The starting design was an antibody Fv set against a helix-turn-helix transcriptional regulator from Paenibacillaceae. Every structure here was predicted, and every effect reflects a model's scoring of the interface, not a measurement.

Target sequence: MEKVNIETNFERLAEKHRLTQREKEILSYWMRDYDYKHIGILLGISHHTVKVHISRINLKLQVNSKASLILKLISA

Starting design: VH: QVQLVQSGAEVKKPGSSVKVSCKASGGTFRSYDVSWVRQAPGQGLEWMGGIITAIDKANYAQKFQGRVTITADESTSTAYMELSSLRSEDTAVYYCARADEDTLTLQFWGQGTLVTVSS VL: DIQMTQSPSSLSASVGDRVTITCRASQSVEELLNWYQQKPGKAPKLLIYAANLLQSGVPSRFSGSGSGTDFTLTISSLQPEDFATYYCQQYSLSSYTFGQGTKVEIK

Structure prediction before any mutation:
């Protein structure tokens, strides 16, 4: 199990793909399996806006699902 | 503070092309989307397209697909919109706008560039 | 592309009136809808985002409501400085689509 690699690779991928600070915050919660609603509450924004942020994160990271996002973090 | 400064007014003949620039200062150019919105005299706002500068990926409104090209130059923090095959109905003020990173709203607008297409 | 239709195209009202402007999307945009104010010769200014959230510095007489396809901007008591054109704008997909605008004129 490579949990340490996930945290290290998160920072590397966020820098490589030029995520905004807000995108990094959302990604960190999304990876810990928080849903849109909880993330919205935690960050003080609409959960519908969180969905758009996640869509843009997926575009920047060149993934199309949470599963492929997780695989990218494990293998990076 | 994000500031967007656009290139100056242009007068063009039908059939030609125009390229409008939008230089950003303040904040990080690479991390934000840049949109292009035009407004013909006495008419409403019309989104033409935008670019995700982090991945250099442009997206266009269906109406402008094939005539508009949106690009960005990171080294100069400048986005460009080029509209080809100009006709008189393309006479408009062209704005660049940049989304707020928190709300994704278009909060930072350039001063606008008047493009006049006349024979 | 998502089409945004505003109604009415224009209206005349007196200072103090309650004004409502509607916006309809051709398909659901959830709550990913903004309202902008534009005065002649100026760039648009954000009023409301995410259907009902007031932008910082915007007077509380402005409010937004709706979700899905039907949205309303309300000005509870029209002021002289509210004479402007108002636009709705969706951001639910990788595009930003504006309504055609509603011009508010003071009688």
């Amino acid at each position: 199990m490579e949990k340490v690699n996930i945290e290290t690779n998160f920072e590397r991928l966020a820098e490589k793909h030029r995520l905004t600070q807000r995108e990094k915050e959302i990604l960190s919660y999304w990876m810990r399996d928080y849903d849109y609603k909880h993330i919205g509450i935690l960050l003080g924004i609409s959960h519908h806006t969180v969905k758009v942020h996640i869509s843009r994160i997926n575009l920047k990271l060149q993934v199309n699902s949470k599963a492929s996002l997780i695989l990218k973090l494990i293998s990076a | 503070q994000v500031q967007l400064v656009q290139s100056g007014a242009e007068v063009k003949k039908p059939g030609s092309s125009v390229k409008v620039s939008c230089k950003a200062s303040g904040g990080t150019f690479r991390s934000y989307d840049v949109s292009w919105v035009r407004q013909a005299p006495g008419q409403g706002l019309e989104w033409m397209g935008g670019i995700i500068t982090a991945i250099d990926k442009a997206n266009y409104a269906q109406k402008f697909q094939g005539r508009v090209t949106i690009t960005a130059d990171e080294s100069t923090s400048t986005a460009y919109m080029e509209l080809s095959s100009l006709r008189s109905e393309d006479t408009a003020v062209y704005y660049c706008a940049r989304a707020d990173e928190d709300t994704l709203t278009l909060q930072f607008w350039g001063q606008g560039t008047l493009v006049t297409v006349s024979s | 592309d998502i089409q945004m239709t505003q109604s009415p195209s224009s209206l005349s009202a007196s200072v103090g009136d309650r004004v409502t402007i509607t916006c309809r999307a051709s398909q659901s945009v959830e709550e990913l809808l903004n309202w902008y104010q534009q005065k002649p010769g100026k760039a648009p200014k954000l009023l409301i985002y995410a259907a009902n959230l007031l932008q910082s510095g915007v007077p509380s007489r402005f409010s937004g409501s709706g979700s899905g396809t039907d949205f309303t901007l309300t000005i509870s008591s029209l002021q002289p400085e509210d004479f402007a054109t108002y636009y709705c704008q969706q951001y639910s997909l990788s595009s930003y689509t504006f309504g055609q605008g509603t011009k508010v004129e003071i009688k």

Numbering runs sequentially along each chain. Antibody residues are marked heavy or light, and unmarked residues belong to the target.

The heavy chain faced a largely basic surface. In its CDR-H3 loop, heavy Leu104 lay against Val52, His53 and Arg56 on a target helix, while heavy Asp102 formed a salt bridge with Arg22. Heavy Asp33 paired with Arg56, and CDR-H2 covered Arg18, Leu59 and Lys60. The light chain gathered around His48, Thr49, Lys51 and Val52. This design was the first template, meaning the best so far, from which the next candidate was made.

## Candidate 1

Two mutations came together, heavy isoleucine 52 to methionine and light leucine 53 to arginine. The isoleucine had only grazed Arg56, Leu59 and Lys60, and the leucine had no consistent partner.

The candidate scored above the start and became the template. Heavy Met52 settled against Arg56 and Lys60, while light Arg53 reached Ile45 and Ser46 and hydrogen-bonded to the Gly44 backbone. The reach of these longer, flexible side chains probably outweighed contacts lost elsewhere, including that of heavy Ile55 with Leu59.

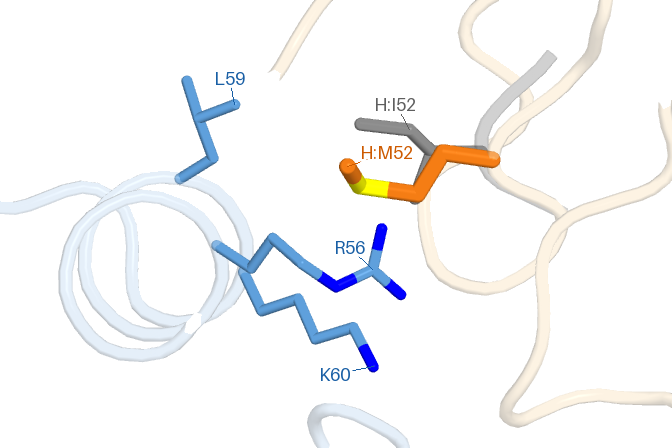
Heavy isoleucine 52 (gray) to methionine (orange), with target Arg56, Leu59 and Lys60 in blue. The close-ups each come from a single predicted structure, whose polar contacts are dashed; the text goes by what most predictions agree on, which may be fewer bonds.

## Candidate 2

Heavy serine 31 went to tryptophan and heavy alanine 54 to glutamate. The serine had touched Thr20 and hydrogen-bonded to the Arg18 backbone; the alanine had rested on Arg18 and Lys60.

The pair was predicted to be harmless but no improvement, and was not kept. Heavy Glu54 made salt bridges with Arg56 and Lys60, whereas heavy Trp31 found no stable contact, so a gain and a loss may have cancelled.

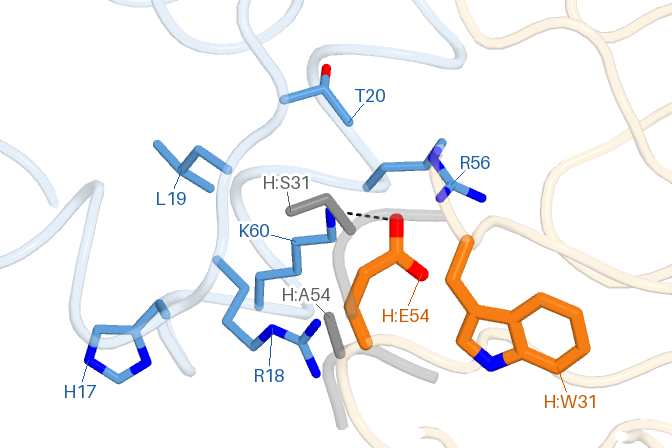
Heavy alanine 54 to glutamate and serine 31 to tryptophan, with target Arg18, Thr20, Arg56 and Lys60.

## Candidate 3

Heavy alanine 54, beside Arg18 and Lys60, was mutated to glycine, and heavy leucine 104, now lying on Thr49, Val52 and His53, to proline.

The predicted effect was strongly negative, and the model could not place the antibody reliably. Proline restricts the backbone and glycine loosens it, so either could have disturbed a binding loop.

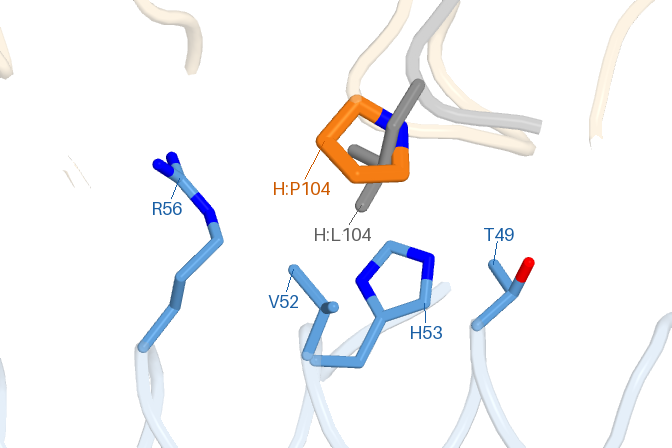
Heavy leucine 104 to proline, with target Thr49, Val52, His53 and Arg56.

## Candidate 4

Heavy serine 31 to aspartate was combined with the reversion of light arginine 53 to leucine. The old side chains had hydrogen-bonded to the backbones of Arg18 and Gly44, respectively.

This candidate scored about level with the template, which stayed. Heavy Asp31 formed a salt bridge with Arg18, and light Leu53 lost hold of the target loop. Either the bridge offset that loss, or neither mattered much.

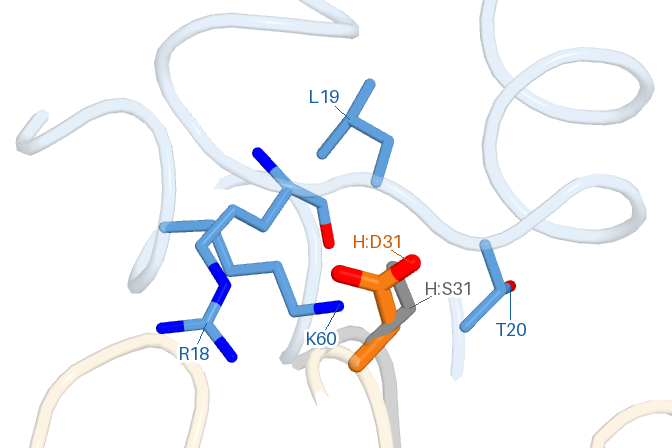
Heavy serine 31 to aspartate, with target Arg18, Leu19, Thr20 and Lys60.

## Candidate 5

In CDR-H3, heavy threonine 103 changed to serine and heavy leucine 104 to glutamate. The threonine had brushed Thr49, while the leucine had covered Thr49, Val52 and His53.

By the model, this antibody was far less likely to bind, and no dependable arrangement emerged. Burying a charge against Val52 would plausibly be costly, even on a basic surface.

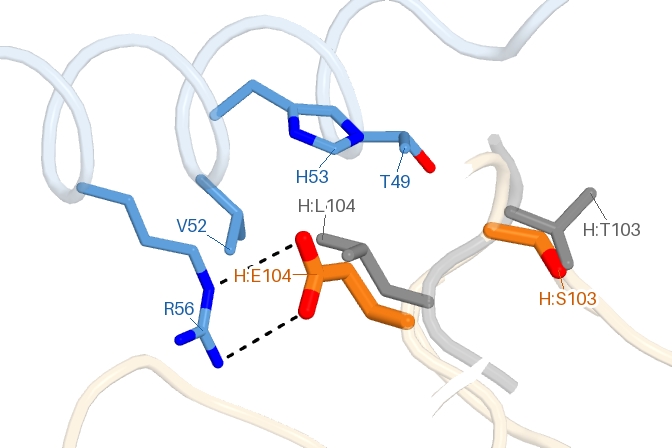
Heavy leucine 104 to glutamate and threonine 103 to serine, with target Thr49, Val52, His53 and Arg56.

## Candidate 6

Heavy arginine 30 to leucine accompanied heavy leucine 104 to lysine. The arginine had paired with Glu15 and lain against the like-charged Arg18; the leucine had covered the patch around Val52.

The result scored far below the template, again with no trustworthy placement. The patch seemed to suit a positive charge no better than a negative one, though losing the Glu15 bridge may have contributed.

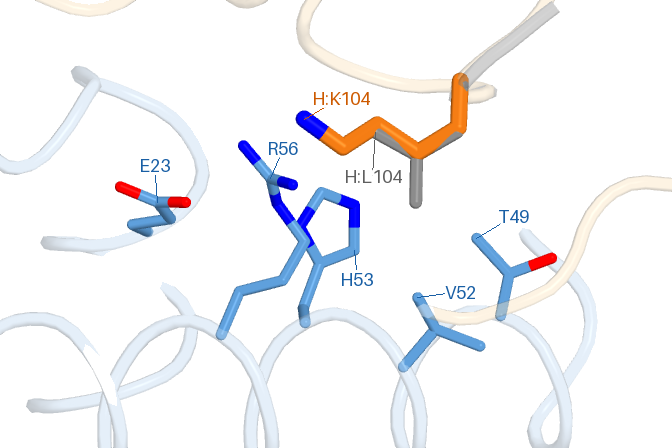
Heavy leucine 104 to lysine, with target Thr49, Val52, His53 and Arg56.

## Candidate 7

The mutations were heavy threonine 28 to isoleucine, heavy serine 31 to threonine and light tyrosine 91 to phenylalanine. Heavy Thr28 had no regular contact, the serine had engaged Thr20 and the Arg18 backbone, and the tyrosine had hydrogen-bonded to Thr49.

The predicted effect was positive, and all three entered the template. Heavy Thr31 leaned on Arg18 and light Phe91 on Val52, while heavy Ile28 stayed off the target. Light Glu30 lost its salt bridge to Lys51, and heavy Leu104 left Thr49. Trading hydrogen bonds for nonpolar packing may have helped, but no single mutation could be credited.

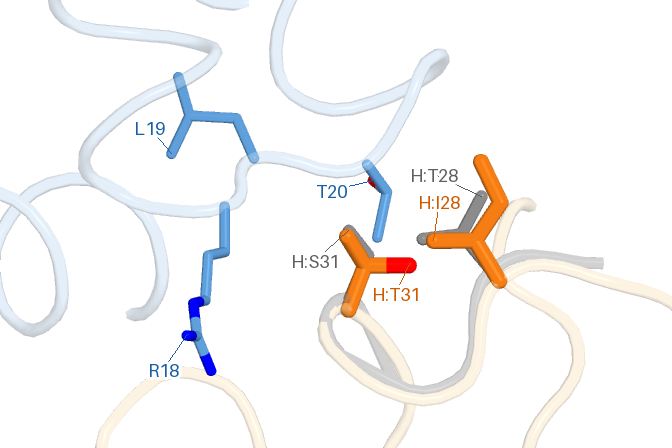
Heavy serine 31 to threonine and threonine 28 to isoleucine, with target Arg18, Leu19 and Thr20.

## Candidate 8

Heavy glutamate 101 went to tyrosine and heavy aspartate 102 to serine. The glutamate had met Thr20 and the Gln21 backbone; the aspartate had paired with Arg22 and made a backbone hydrogen bond to His53.

Together they were predicted to be very harmful. Heavy Tyr101 spread over Thr20, Gln21 and Arg22 and took over the His53 bond, but heavy Ser102 hardly reached the target. The added packing apparently could not replace the Arg22 salt bridge.

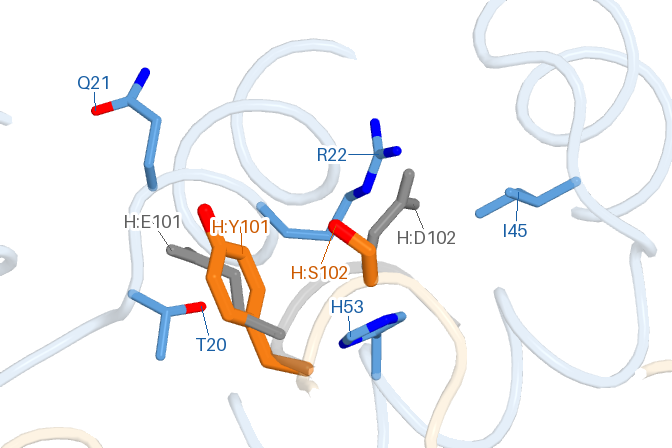
Heavy glutamate 101 to tyrosine and aspartate 102 to serine, with target Thr20, Gln21, Arg22 and His53.

## Candidate 9

Heavy glutamate 101, beside Thr20 and Gln21, was changed to glutamine, and heavy leucine 104, now on Val52, His53 and Arg56, to threonine.

The candidate scored far below the template. Both new side chains made only glancing contact, heavy Thr104 with His53 alone. Threonine was probably too short and polar to fill the leucine's place.

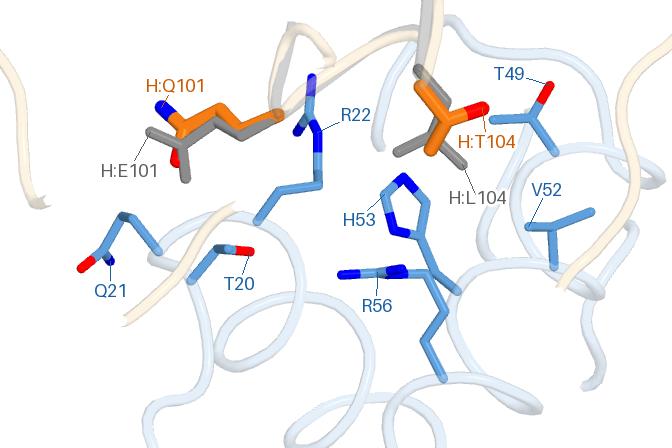
Heavy glutamate 101 to glutamine and leucine 104 to threonine, with target Thr20, Gln21, Val52 and His53.

## Candidate 10

Heavy aspartate 33 to glutamate came with heavy leucine 104 to histidine. Both old residues had met Arg56, the aspartate through a salt bridge and the leucine while also covering Val52 and His53.

The predicted effect was negative. Heavy Glu33 kept the bridge but came near the like-charged Glu23, and heavy His104 held Val52 and His53 without Arg56. Charge repulsion or the more polar ring could account for the decline.

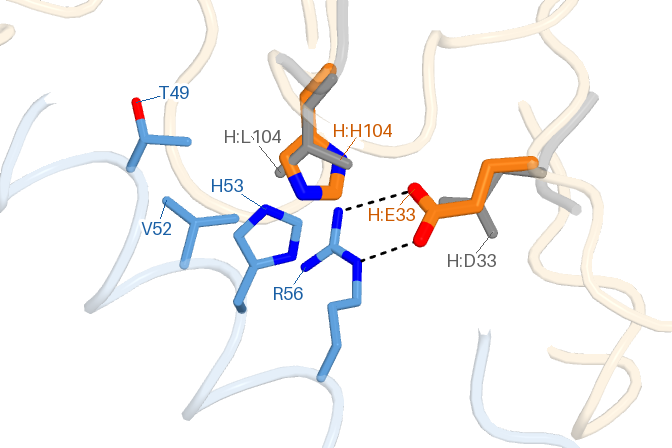
Heavy leucine 104 to histidine and aspartate 33 to glutamate, with target Val52, His53 and Arg56.

## Candidate 11

Light leucine 32 was mutated to tyrosine and light leucine 93 to valine. The first had rested on His48 and Thr49, the second on Ser55 and Arg56.

The model made this candidate much less likely to bind. Light Tyr32 touched His48 and Val52 and hydrogen-bonded to the His48 backbone, light Val93 met Val52 and Ser55, and light Glu30 regained Lys51. These reasonable-looking contacts did not explain so large a drop.

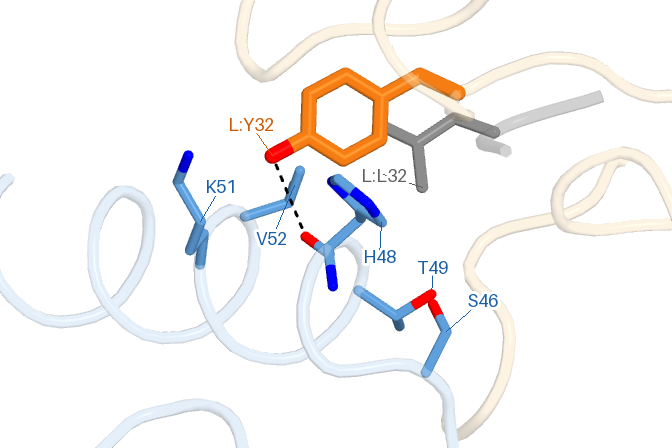
Light leucine 32 to tyrosine, with target His48, Thr49, Lys51 and Val52.

## Candidate 12

This one combined heavy glutamate 101 to leucine, heavy threonine 103 to histidine and light glutamate 31 to phenylalanine. The heavy glutamate had engaged Thr20 and Gln21, the threonine had skimmed Thr49, and the light glutamate had hydrogen-bonded to Ser46 and His48.

It scored far below the template. Heavy Leu101 moved to Arg56 and took the His53 backbone bond from heavy Asp102, heavy His103 had no lasting partner, and heavy Leu104 lost His53. Light Phe31 touched His48 without hydrogen bonds. A shifted CDR-H3 and the lost polar contacts were both plausible causes.

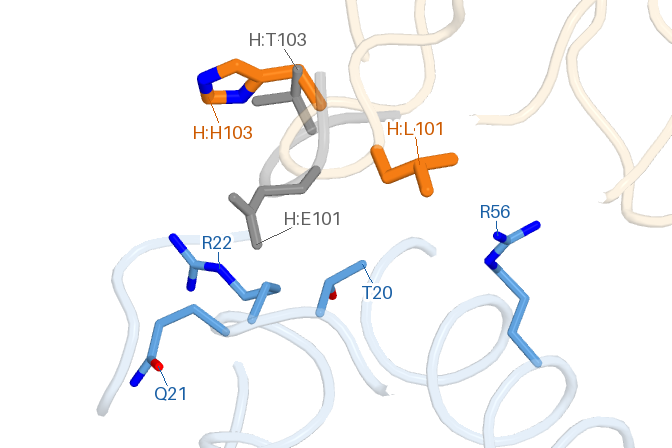
Heavy glutamate 101 to leucine and threonine 103 to histidine, with target Thr20, Gln21, Arg22 and Arg56.

## Candidate 13

Heavy arginine 30 and heavy glutamate 101 each went to glutamine. The arginine had contacted Glu15 and Arg18, the glutamate Thr20 and Gln21.

The predicted effect was neutral, and the template was unchanged. Heavy Gln30 stayed on Arg18 and heavy Gln101 on Thr20. Relief from repulsion with Arg18 may have balanced the lost Glu15 bridge. Since heavy Gln101 was tolerated here, heavy Thr104 became the likelier cause of the drop in candidate 9.

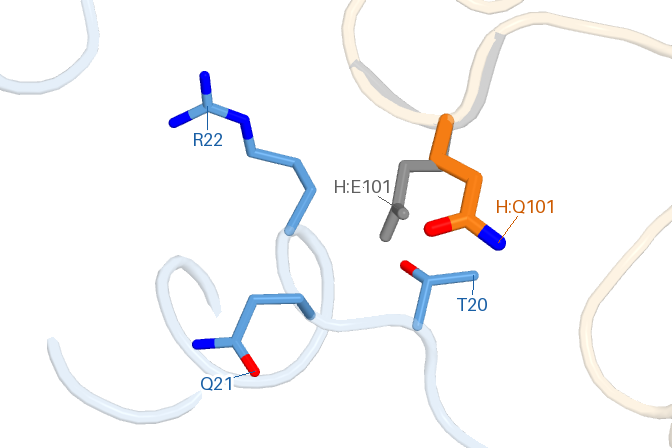
Heavy glutamate 101 to glutamine, with target Thr20, Gln21 and Arg22.

## Candidate 14

The mutations were heavy arginine 30 to glutamate, heavy aspartate 102 to tryptophan and light phenylalanine 91 to lysine. The old residues had, in order, bridged to Glu15, bridged to Arg22 and lain against Val52.

The set was predicted to be severely harmful. Heavy Glu30 touched Arg18 without a salt bridge, heavy Trp102 lay across Arg22, Leu43 and Ile45, and light Lys91 disengaged. Losing the charge pairs and part of the nonpolar cover on Val52 could each have mattered.

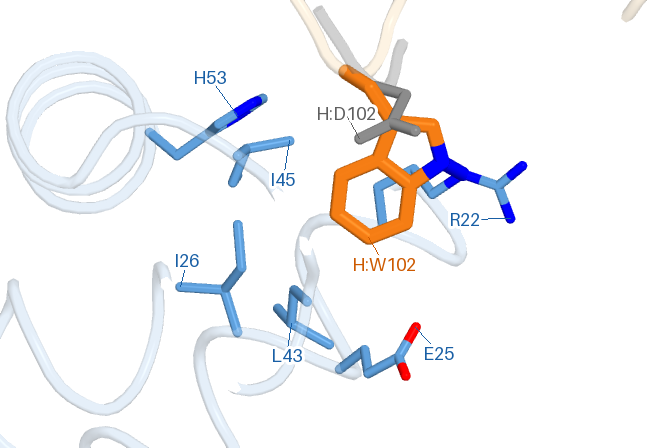
Heavy aspartate 102 to tryptophan, with target Arg22, Leu43, Ile45 and His53.

## Candidate 15

Heavy alanine 54, against Arg18 and Lys60, changed to valine, and light glutamate 30, against His48, to aspartate.

The candidate scored below the template. Both residues kept their partners, but heavy Ile55 lost Lys60 and heavy Glu101 lost its Gln21 hydrogen bond. Size alone seemed an unlikely cause, since glutamate had been tolerated at heavy position 54. Valine's branching near the backbone or the light aspartate's shorter reach might have been responsible.

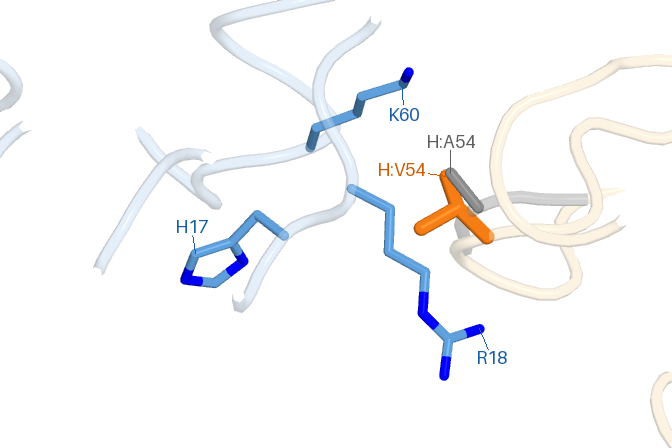
Heavy alanine 54 to valine, with target His17, Arg18 and Lys60.

## Candidate 16

Heavy leucine 104 to tyrosine was paired with light glutamate 31 to leucine. The old leucine had covered Val52, His53 and Arg56, and the glutamate had hydrogen-bonded to Ser46 and His48.

By the model, binding became far less likely. Heavy Tyr104 nevertheless kept those neighbours, added Thr49 and hydrogen-bonded to His53 and Arg56, while light Leu31 merely touched His48. The bulky ring may have strained the fit, or the lost light-chain hydrogen bonds may have outweighed its gains.

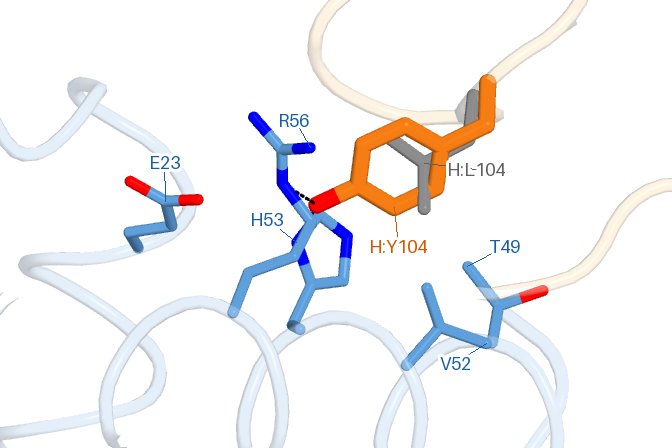
Heavy leucine 104 to tyrosine, with target Thr49, Val52, His53 and Arg56.

## Candidate 17

Heavy aspartate 102, the partner of Arg22, went to tryptophan, and light leucine 93, on Ser55 and Arg56, to histidine.

The predicted effect was sharply negative. Heavy Trp102 again covered Arg22, Leu43 and Ile45 and kept the backbone bond to His53, while light His93 made no consistent contact. Every candidate lacking heavy Asp102 had fallen far, which pointed to its salt bridge, although it was never mutated alone.

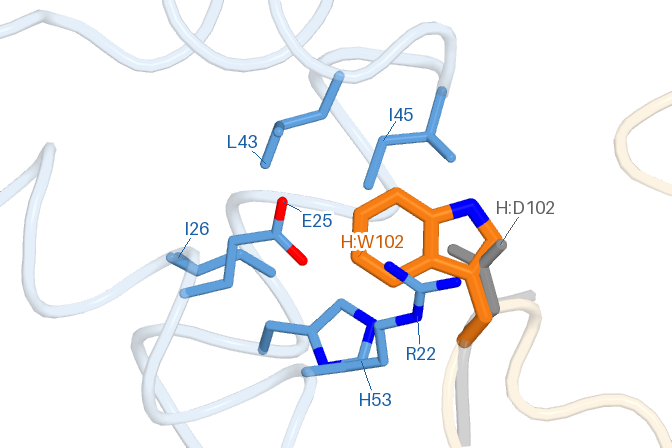
Heavy aspartate 102 to tryptophan, shown with target Arg22, Leu43, Ile45 and His53.

## Candidate 18

Heavy threonine 53 was mutated to isoleucine and light asparagine 52 to serine. The threonine had just brushed Arg18, and the asparagine had no regular contact.

The pair was predicted to be helpful and was carried forward. Heavy Ile53 still only grazed Arg18, and light Ser52 stayed clear, though light Glu30 recovered its salt bridge with Lys51. The mutated residues' own contacts did not explain the gain, which may have come indirectly through loop shape.

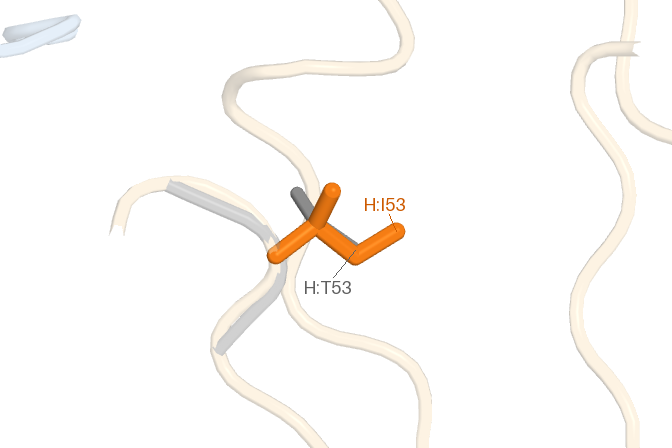
Heavy threonine 53 to isoleucine, with no target residue near enough to be drawn.

## The resulting design

Candidate 18 was the best overall: VH: QVQLVQSGAEVKKPGSSVKVSCKASGGIFRTYDVSWVRQAPGQGLEWMGGIMIAIDKANYAQKFQGRVTITADESTSTAYMELSSLRSEDTAVYYCARADEDTLTLQFWGQGTLVTVSS VL: DIQMTQSPSSLSASVGDRVTITCRASQSVEELLNWYQQKPGKAPKLLIYAASRLQSGVPSRFSGSGSGTDFTLTISSLQPEDFATYYCQQFSLSSYTFGQGTKVEIK

It carried heavy Ile28, Thr31, Met52 and Ile53, together with light Ser52, Arg53 and Phe91. It scored far above the start, although the model was only moderately confident of its interface.

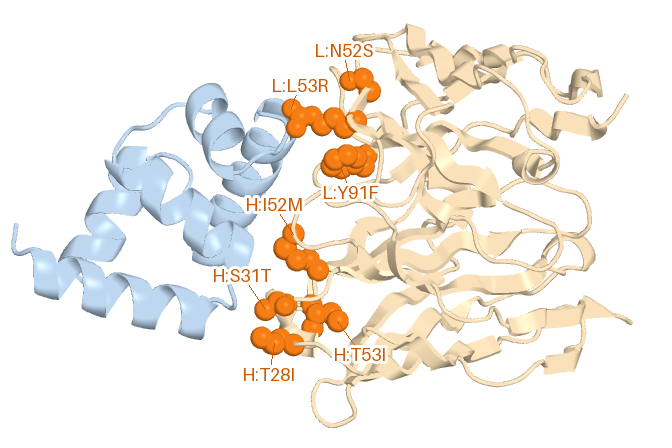
The final complex, with the target pale blue, the antibody pale orange and side chains that differ from the start as orange spheres.

The predictions favored a nonpolar centre flanked by well-placed acids, though mutations always came in groups and individual roles remained inferences. At the centre, they preferred leucine at heavy 104 against Val52, His53 and Arg56, supported by light Phe91 and leucines at light 32 and 93. Around it, they favored short acidic side chains at heavy 102 and 33 for Arg22 and Arg56, and glutamates at light 30 and 31 near His48 and Lys51. Flexible heavy Met52 on Arg56 and Lys60 suited this arrangement too.

The predicted gains came with CDR-H3 left intact, and heavy positions 30 and 31 allowed some variety. The changes to avoid, by the model, were charged, polar, aromatic or proline replacements for heavy Leu104, and exchanges of the Arg22 salt bridge for packing, even when the new side chain touched more of the target.